# Side-chain replacements in a nanobody against ribosomal protein uS15

The target, bacterial small ribosomal subunit protein uS15: MALDTAKKQEIIAKYSRGENDTGSTEVQVALITERIKYLTDHLKTNKKDHSSRLGLLKLVGQRRRLMRYLRKVDLGRWNIIKSDMGIRN

The starting nanobody, numbered sequentially along its chain: QVQLVESGGGLVQAGGTLKLSCAASGSISSLRAMAWYRQAPGKQRELVASITKHGKPAYADSVKGRFTISKDNAENTLYLRMNSLKPEDTAVYYCKAIERRGRRIFDYWGQGTQVTVSS

Backbone model:
């Protein structure tokens, strides 16, 4: 299931660095994190949905790459989003 | 710190209308967003509607066309007008506010107001 439009809007508004900023690293990480939560919950009741499992792994990898980039360019921003999203090292 | 107090919940028959209010302890004009969530017994809390700082609303598919979110910056109050209510709308409704202070983002929640829709 794709993200609800209202949830996507809330996330963008929450983590945007400026007006109409839908592409910042923090926004991208937050959107991916919501998709990960959705797929994780989905797989609890659909254990043999291998297509969704592969999608989950792809999203985790994408988030890890974004977090690595953010840490390199701004450690302060990295610390804040890591804490907000509950991302473990 | 923002305190939020919901009101306007109650018992209504199916097809009825309710208007929820959420009074904030401070200015809401600078908040990044506000939202209404609901939680039915035994279910996870779910987003119902959100509104941005500049008044742009968005709705969950289950309520689109029936519910209207709005806010009044002068009165520091968030509203949810609920039309054509269904028994499935029965839940505790919560107000949420999102504040950015410097680099930190804070979520604030109200205590909730019960909405019960009888068939």
């Amino acid at each position: 299931m794709a993200l609800d439009t209202a949830k996507k809007q809330e996330i963008i508004a929450k983590y945007s660095r400026g007006e109409n900023d839908t592409g910042s690293t923090e926004v991208q990480v937050a959107l991916i994190t919501e998709r990960i939560k959705y797929l994780t919950d989905h797989l609890k009741t659909n254990k043999k949905d291998h297509s969704s499992r592969l999608g989950l792994l792809k999203l985790v990898g994408q988030r890890r790459r974004l977090m690595r980039y953010l840490r390199k360019v701004d450690l302060g921003r990295w610390n804040i989003i890591k804490s907000d999203m509950g991302i473990r090292n | 710190q923002v305190q939020l107090v919901e009101s306007g919940g109650g018992l209504v028959q199916a097809g009825g209308t309710l208007k929820l209010s959420c009074a904030a302890s401070g200015s809401i004009s600078s908040l990044r967003a506000m939202a209404w969530y609901r939680q039915a017994p035994g279910k996870q809390r779910e987003l119902v509607a959100s509104i941005t700082k500049h008044g742009k609303p968005a709705y969950a598919d289950s309520v689109k066309g029936r519910f209207t979110i709005s806010k009044d910056n002068a009165e520091n109050t968030l509203y949810l007008r609920m039309n054509s209510l269904k028994p499935e709308d029965t839940a505790v409704y919560y107000c949420k506010a999102i504040e950015r202070r410097g680099r930190r983002i804070f979520d604030y929640w109200g205590q909730g107001t019960q909405v019960t829709v009888s068939s």

All structures and outcomes here are computed predictions, and none has been measured in an experiment.

1. In the binder's CDR2, Ile51 grazes the target's Gln9, and Tyr59 its Asp4 and Ala6. What does I51F+Y59F do? The variant underperforms the starting design in silico, and no reliable complex is predicted. Extra bulk at 51 or the missing hydroxyl at 59 could be responsible, but such faint contacts explain little. The starting sequence remains the working design.

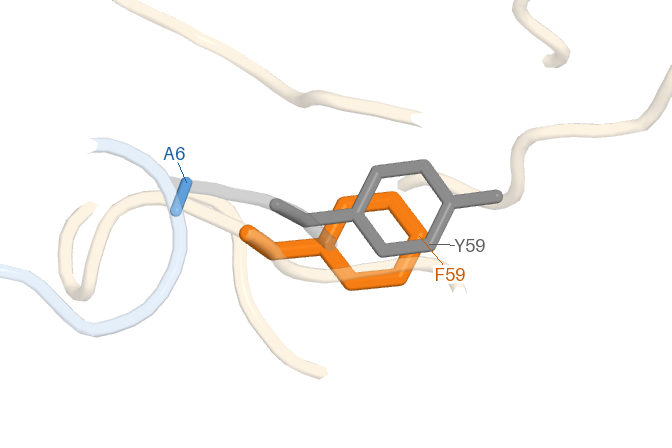
Y59F beside the target's Ala6, with the old side chain gray, the new one orange and target residues blue. Here and below, any dashes link polar atoms that lie close in one sampled model; the text goes by what most predictions agree on, which may be fewer bonds.

2. The binder's Ala58 rests against the target's Thr5, Ala6 and Gln9, while Ile105 in CDR3 lies on its Lys14 and Tyr15. How does A58G+I105Y compare? It outperforms in silico and becomes the working design. Tyr105 also reaches the target's Ile80, and Gly58 makes only light contact. The binder's Tyr59 gains a backbone hydrogen bond to Thr5, and its Lys53 a salt bridge to Glu19. The ring may cover more surface while glycine lets CDR2 approach, though this pair cannot separate the effects.

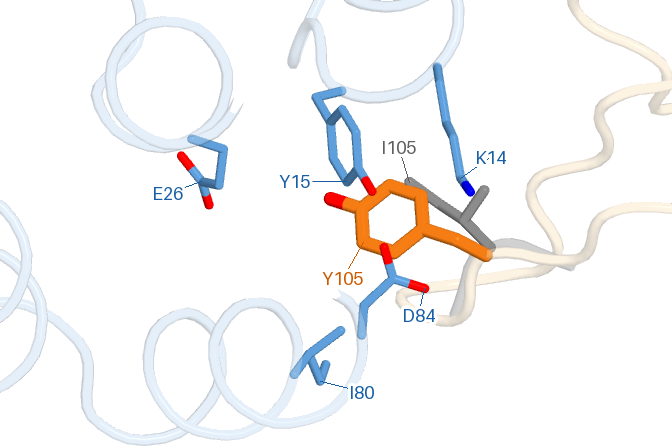
I105Y with the target's Lys14, Tyr15, Glu26, Ile80 and Asp84.

3. Thr52 in CDR2 leans on the target's Gln9, which the binder's Pro57 only brushes. What follows from T52S+P57H? This variant outperforms the working design in silico, so both replacements are kept. Ser52 forms a backbone hydrogen bond with Gln9, while His57 stays peripheral. The binder's Tyr59 now bonds backbone to backbone with the target's Ala6, and its Leu47 and Ser50 meet Glu10, although polar links to Glu19 are lost. CDR2 seems to settle differently, through either replacement or both.

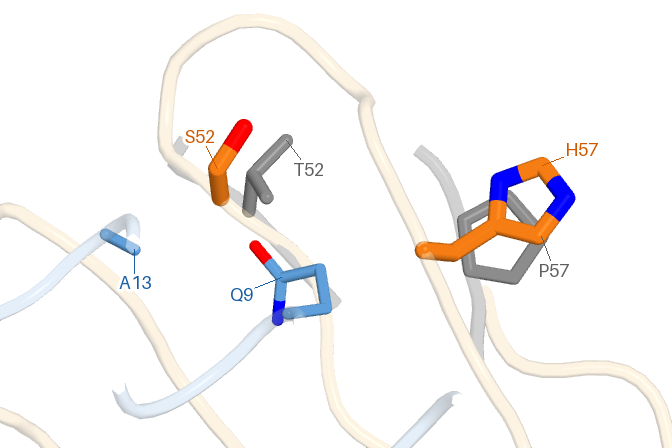
T52S+P57H with the target's Gln9 and Ala13.

4. The binder's Gly58 skims the target's Thr5, Ala6 and Gln9. What happens when G58A restores the original methyl group? The variant underperforms in silico by a wide margin, and glycine stays. Ala58 presses on those same residues, but the binder's Tyr59 loses its backbone bonds to Thr5 and Ala6, and Ser52 its bond to Gln9. The methyl probably acts as a spacer, holding the backbones apart.

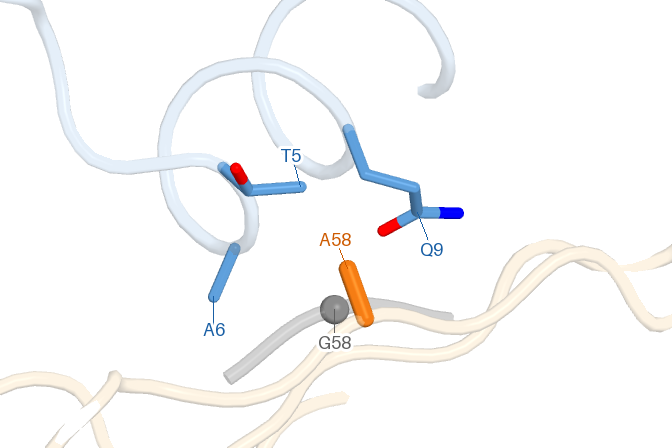
G58A with the target's Thr5, Ala6 and Gln9.

5. Ala33 in CDR1 just reaches the target's Ala13, and Arg100 in CDR3 sits near another positive charge, the target's Arg17. How does A33F+R100Y fare? It heavily underperforms in silico and is dropped. The model cannot place this binder with confidence. A ring at 33 may need more room than exists, outweighing any relief from repulsion, but neither replacement is tested alone.

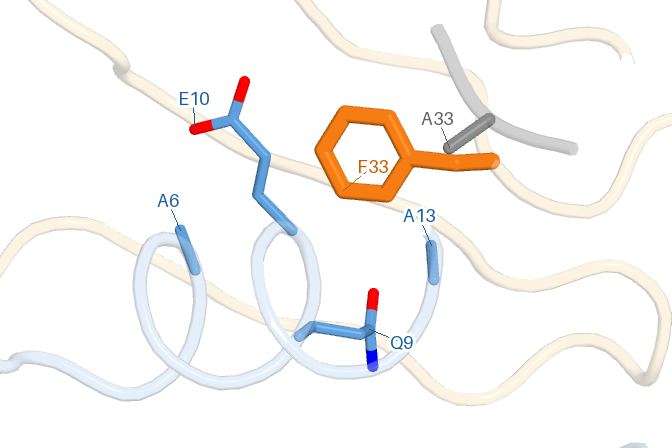
A33F with the target's Ala6, Gln9, Glu10 and Ala13.

6. The binder's Tyr59 holds the target's Thr5 and Ala6 through backbone hydrogen bonds. Does Y59L make a difference? In silico the variant performs about level with the working design, which keeps tyrosine. Leu59 retains these bonds, while the binder's Ser50 and Ser52 lose theirs to the target's Gln9 and Ser50 gains one to the Glu10 backbone. The ring itself appears dispensable.

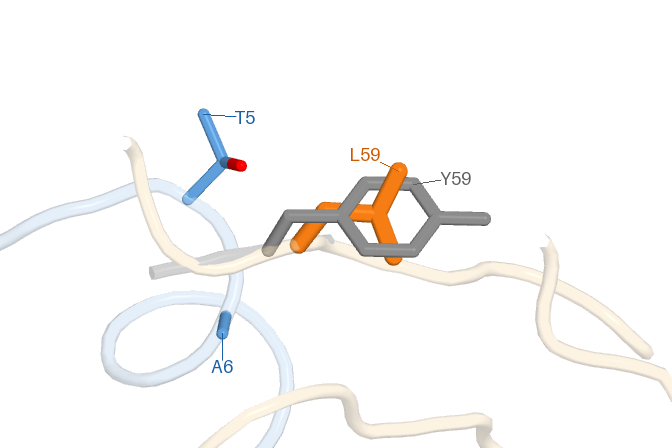
Y59L with the target's Thr5 and Ala6.

7. The binder's Ser50 hydrogen-bonds to the target's Gln9 and Ala6 backbone and touches Glu10, while Arg100 still neighbors the target's Arg17. What is the effect of S50A+R100L? The pair outperforms in silico and is carried forward. Ala50 keeps only the Glu10 contact, and Leu100 finds no lasting partner. The binder's Ser52 shifts from the target's Gln9 to Ala13, Tyr105 bonds to the Lys14 backbone, and Arg32 releases the Ala13 backbone. Removing a repulsive charge may help, as may sparing a hydroxyl the cost of shedding water.

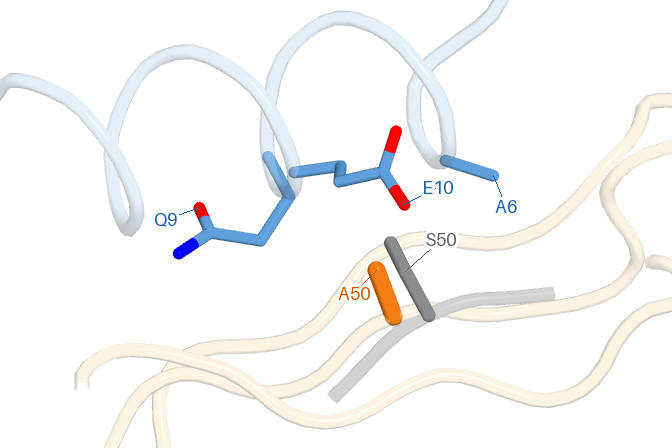
S50A with the target's Ala6, Gln9 and Glu10.

8. Arg103 in CDR3 lies against the target's Ile80. What does R103K change? Performance in silico is essentially the same, and arginine is retained. Lys103 touches Ile80 too, while the binder's Lys56 loses a bond to the target's Glu19 backbone. Both side chains have a long hydrocarbon stem, which plausibly serves this nonpolar contact equally well.

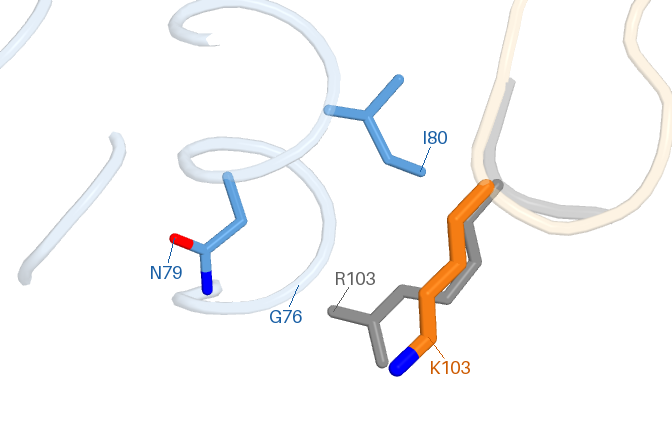
R103K with the target's Gly76, Asn79 and Ile80.

9. His54 in CDR2 rests on the target's Glu19, and Tyr59 has its backbone bonds to the target's Thr5 and Ala6. Where does H54Y+Y59I land? It roughly ties the working design in silico and is not adopted. Tyr54 extends to the target's Gly18, while Ile59 loses the bonds. The binder's Asp61 gains a backbone bond to the target's Asp4, which also brings like charges together. Gains and losses may cancel.

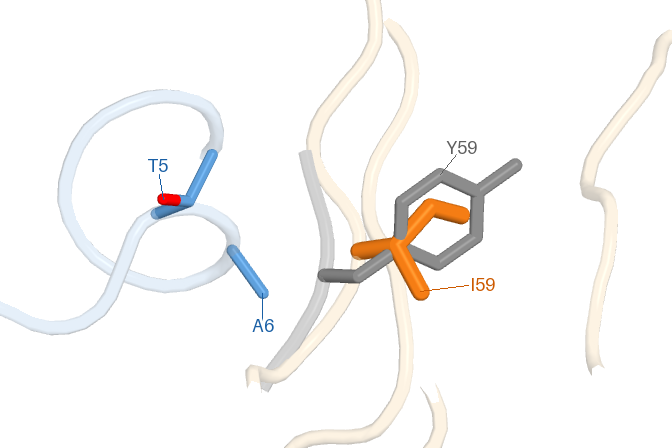
Y59I with the target's Thr5 and Ala6.

10. Arg32 in CDR1 hydrogen-bonds to the backbone of the target's Lys14 and Ser16, and Ile98 in CDR3 fits against its Glu10 and Lys14. What comes of R32F+I98R? The variant underperforms severely in silico, with no dependable binding arrangement, and is discarded. Phenylalanine cannot supply arginine's hydrogen bonds, and Arg98 would put positive charge beside Lys14. Either could account for the result.

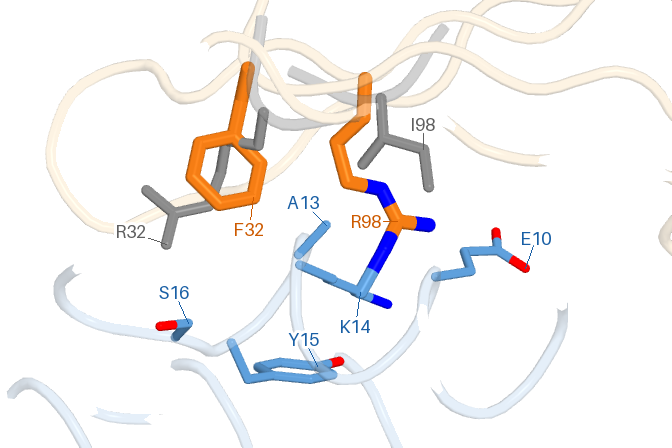
R32F+I98R with the target's Glu10, Ala13, Lys14, Tyr15 and Ser16.

11. The binder's Leu100 has no consistent contact with the target. How does L100F perform? It outperforms in silico, and Phe100 joins the working design. The ring reaches the target's Ile80, although the binder's Tyr105 gives up its bond to the Lys14 backbone. Because this replacement comes alone, the gain belongs to it, most likely through covering nonpolar surface that leucine misses.

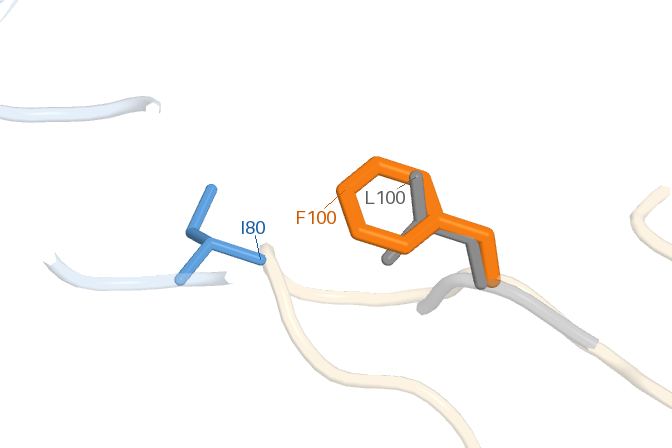
L100F with the target's Ile80.

12. The binder's Arg32 still bonds to the backbone of the target's Lys14 and Ser16, and Tyr59 to Thr5 and Ala6. What about R32W+Y59L? In silico this variant underperforms by a large margin and is set aside. No convincing complex emerges. Since Y59L was neutral in an earlier design, suspicion falls on Trp32, whose rigid ring is unlikely to reproduce arginine's reach and spread of hydrogen-bond donors.

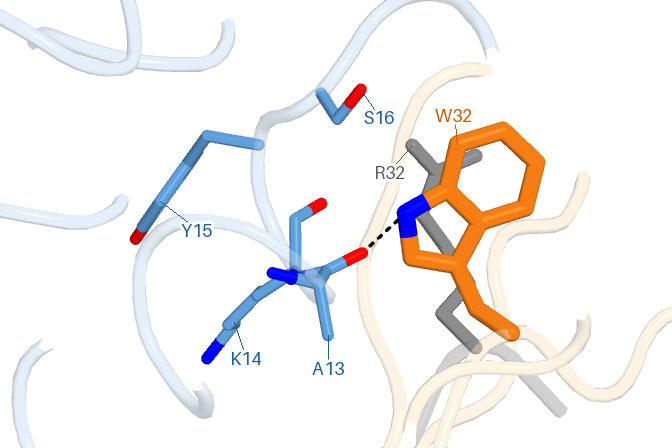
R32W with the target's Ala13, Lys14, Tyr15 and Ser16.

13. The binder's Gly58 lightly touches the target's Thr5, Ala6 and Gln9, and Arg103 lies along its Ile80. What does G58A+R103G yield? It underperforms in silico, leaving the working design unchanged. Ala58 meets Thr5 and Gln9, the binder's Tyr59 again loses its bond to Ala6, and Gly103 hardly reaches Ile80. This fits the spacer explanation from variant 4, though the share due to position 103 is unknown.

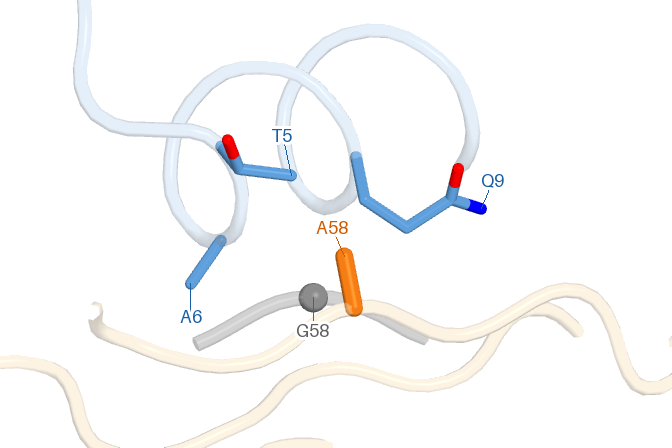
G58A with the target's Thr5, Ala6 and Gln9.

14. The binder's Tyr105 now spans the target's Lys14, Tyr15, Ile80 and Asp84. How does Y105L compare? The variant strongly underperforms in silico, so tyrosine remains. Leu105 keeps the other contacts but misses Ile80, as the original isoleucine did. A long, flat ring apparently bridges these two target helices better than a branched aliphatic chain.

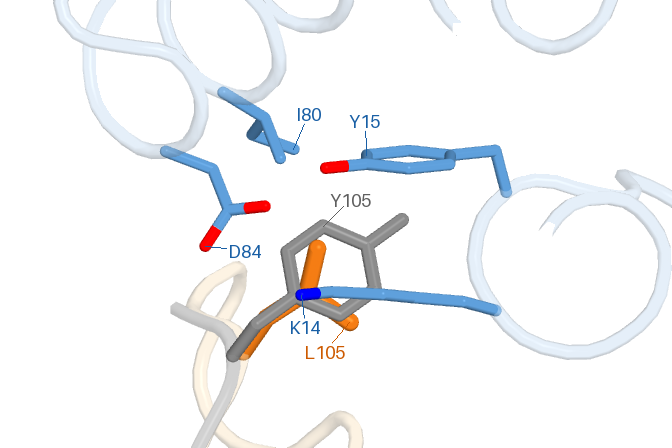
Y105L with the target's Lys14, Tyr15, Ile80 and Asp84.

15. With the binder's Tyr59 bonded to the target's Thr5 and Ala6, and Tyr105 across its Lys14, Tyr15, Ile80 and Asp84, what does Y59P+Y105H do? It underperforms badly in silico and is not kept. The binder's position cannot be predicted reliably. Proline lacks the backbone NH that this pairing may need, and histidine is shorter and more polar than tyrosine, so both may contribute.

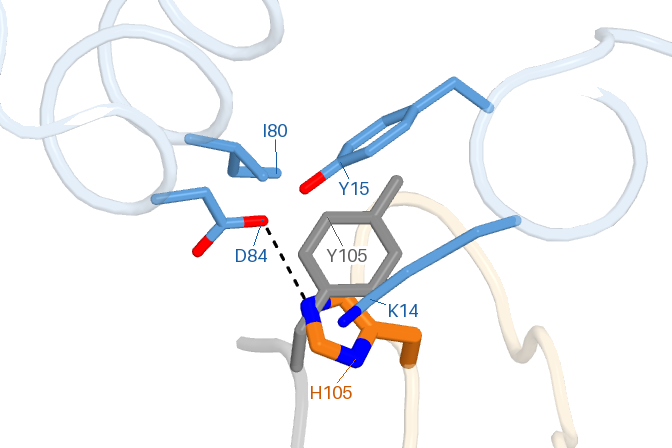
Y105H with the target's Lys14, Tyr15, Ile80 and Asp84.

16. The binder's Gly58 remains in glancing contact with the target's Thr5, Ala6 and Gln9. What is the result of G58Y? The variant greatly underperforms in silico, and glycine is retained. The model finds no trustworthy complex. Where even a methyl seems to obstruct backbone pairing, a tyrosine ring probably cannot fit.

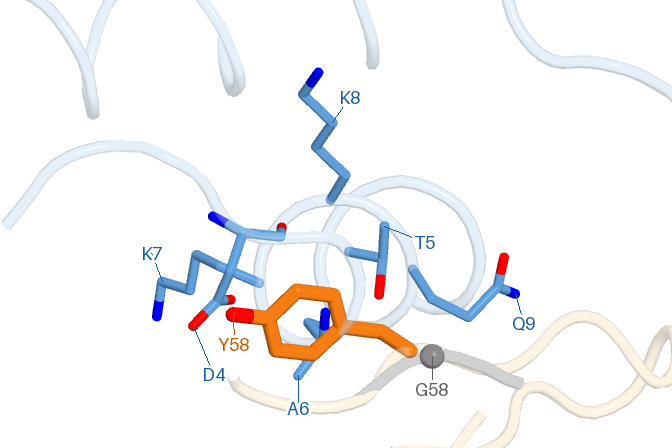
G58Y laid onto the earlier design's pose, with the target's Asp4, Thr5, Ala6, Lys7, Lys8 and Gln9.

The best design overall is variant 11, which carries S50A+T52S+P57H+A58G+R100F+I105Y. It far outperforms the starting nanobody in silico, and its interface is predicted with confidence.

Its sequence is: QVQLVESGGGLVQAGGTLKLSCAASGSISSLRAMAWYRQAPGKQRELVAAISKHGKHGYADSVKGRFTISKDNAENTLYLRMNSLKPEDTAVYYCKAIEFRGRRYFDYWGQGTQVTVSS

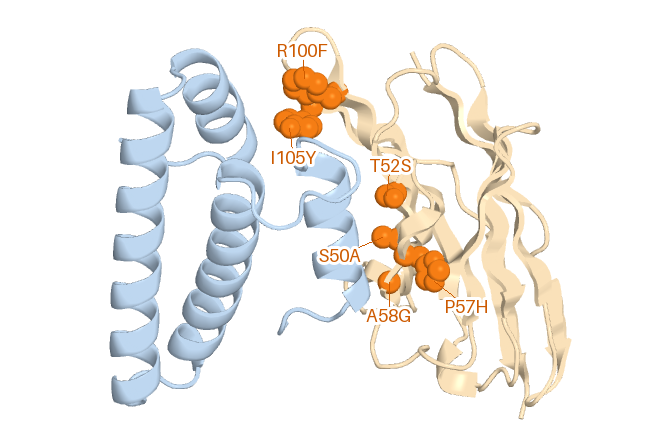
The final complex, with the target pale blue, the binder pale orange and side chains that differ from the start as orange spheres.

The predictions favor a binder that lies close along the target's first helix. Glycine at binder position 58 appears to let the backbone at 59 pair with the target's Thr5 and Ala6, with tyrosine or leucine serving at 59. Small residues at 50 and 52 sit against the target's Glu10 and Ala13, though neither replacement was isolated. Glu10 also receives a hydrogen bond from the binder's Tyr37, a salt bridge from Lys96 and nonpolar contact from Leu47 and Ile98. Farther along, the binder's Arg32 bonds to the backbone of the target's Lys14 and Ser16, while His54 and Lys56 meet its Glu19 and Asn20.

Around the target's Ile80, the predictions favor aromatic rings in CDR3, namely Phe100 and a Tyr105 that reaches across from the target's Lys14 and Tyr15, together with a long side chain such as arginine or lysine at 103. They argue against adding a side chain at 58 or shrinking Tyr105 to leucine. Less certainly, since these came only in pairs, they also disfavor rings at 32, 33 or 51, arginine at 98, proline at 59 and histidine at 105.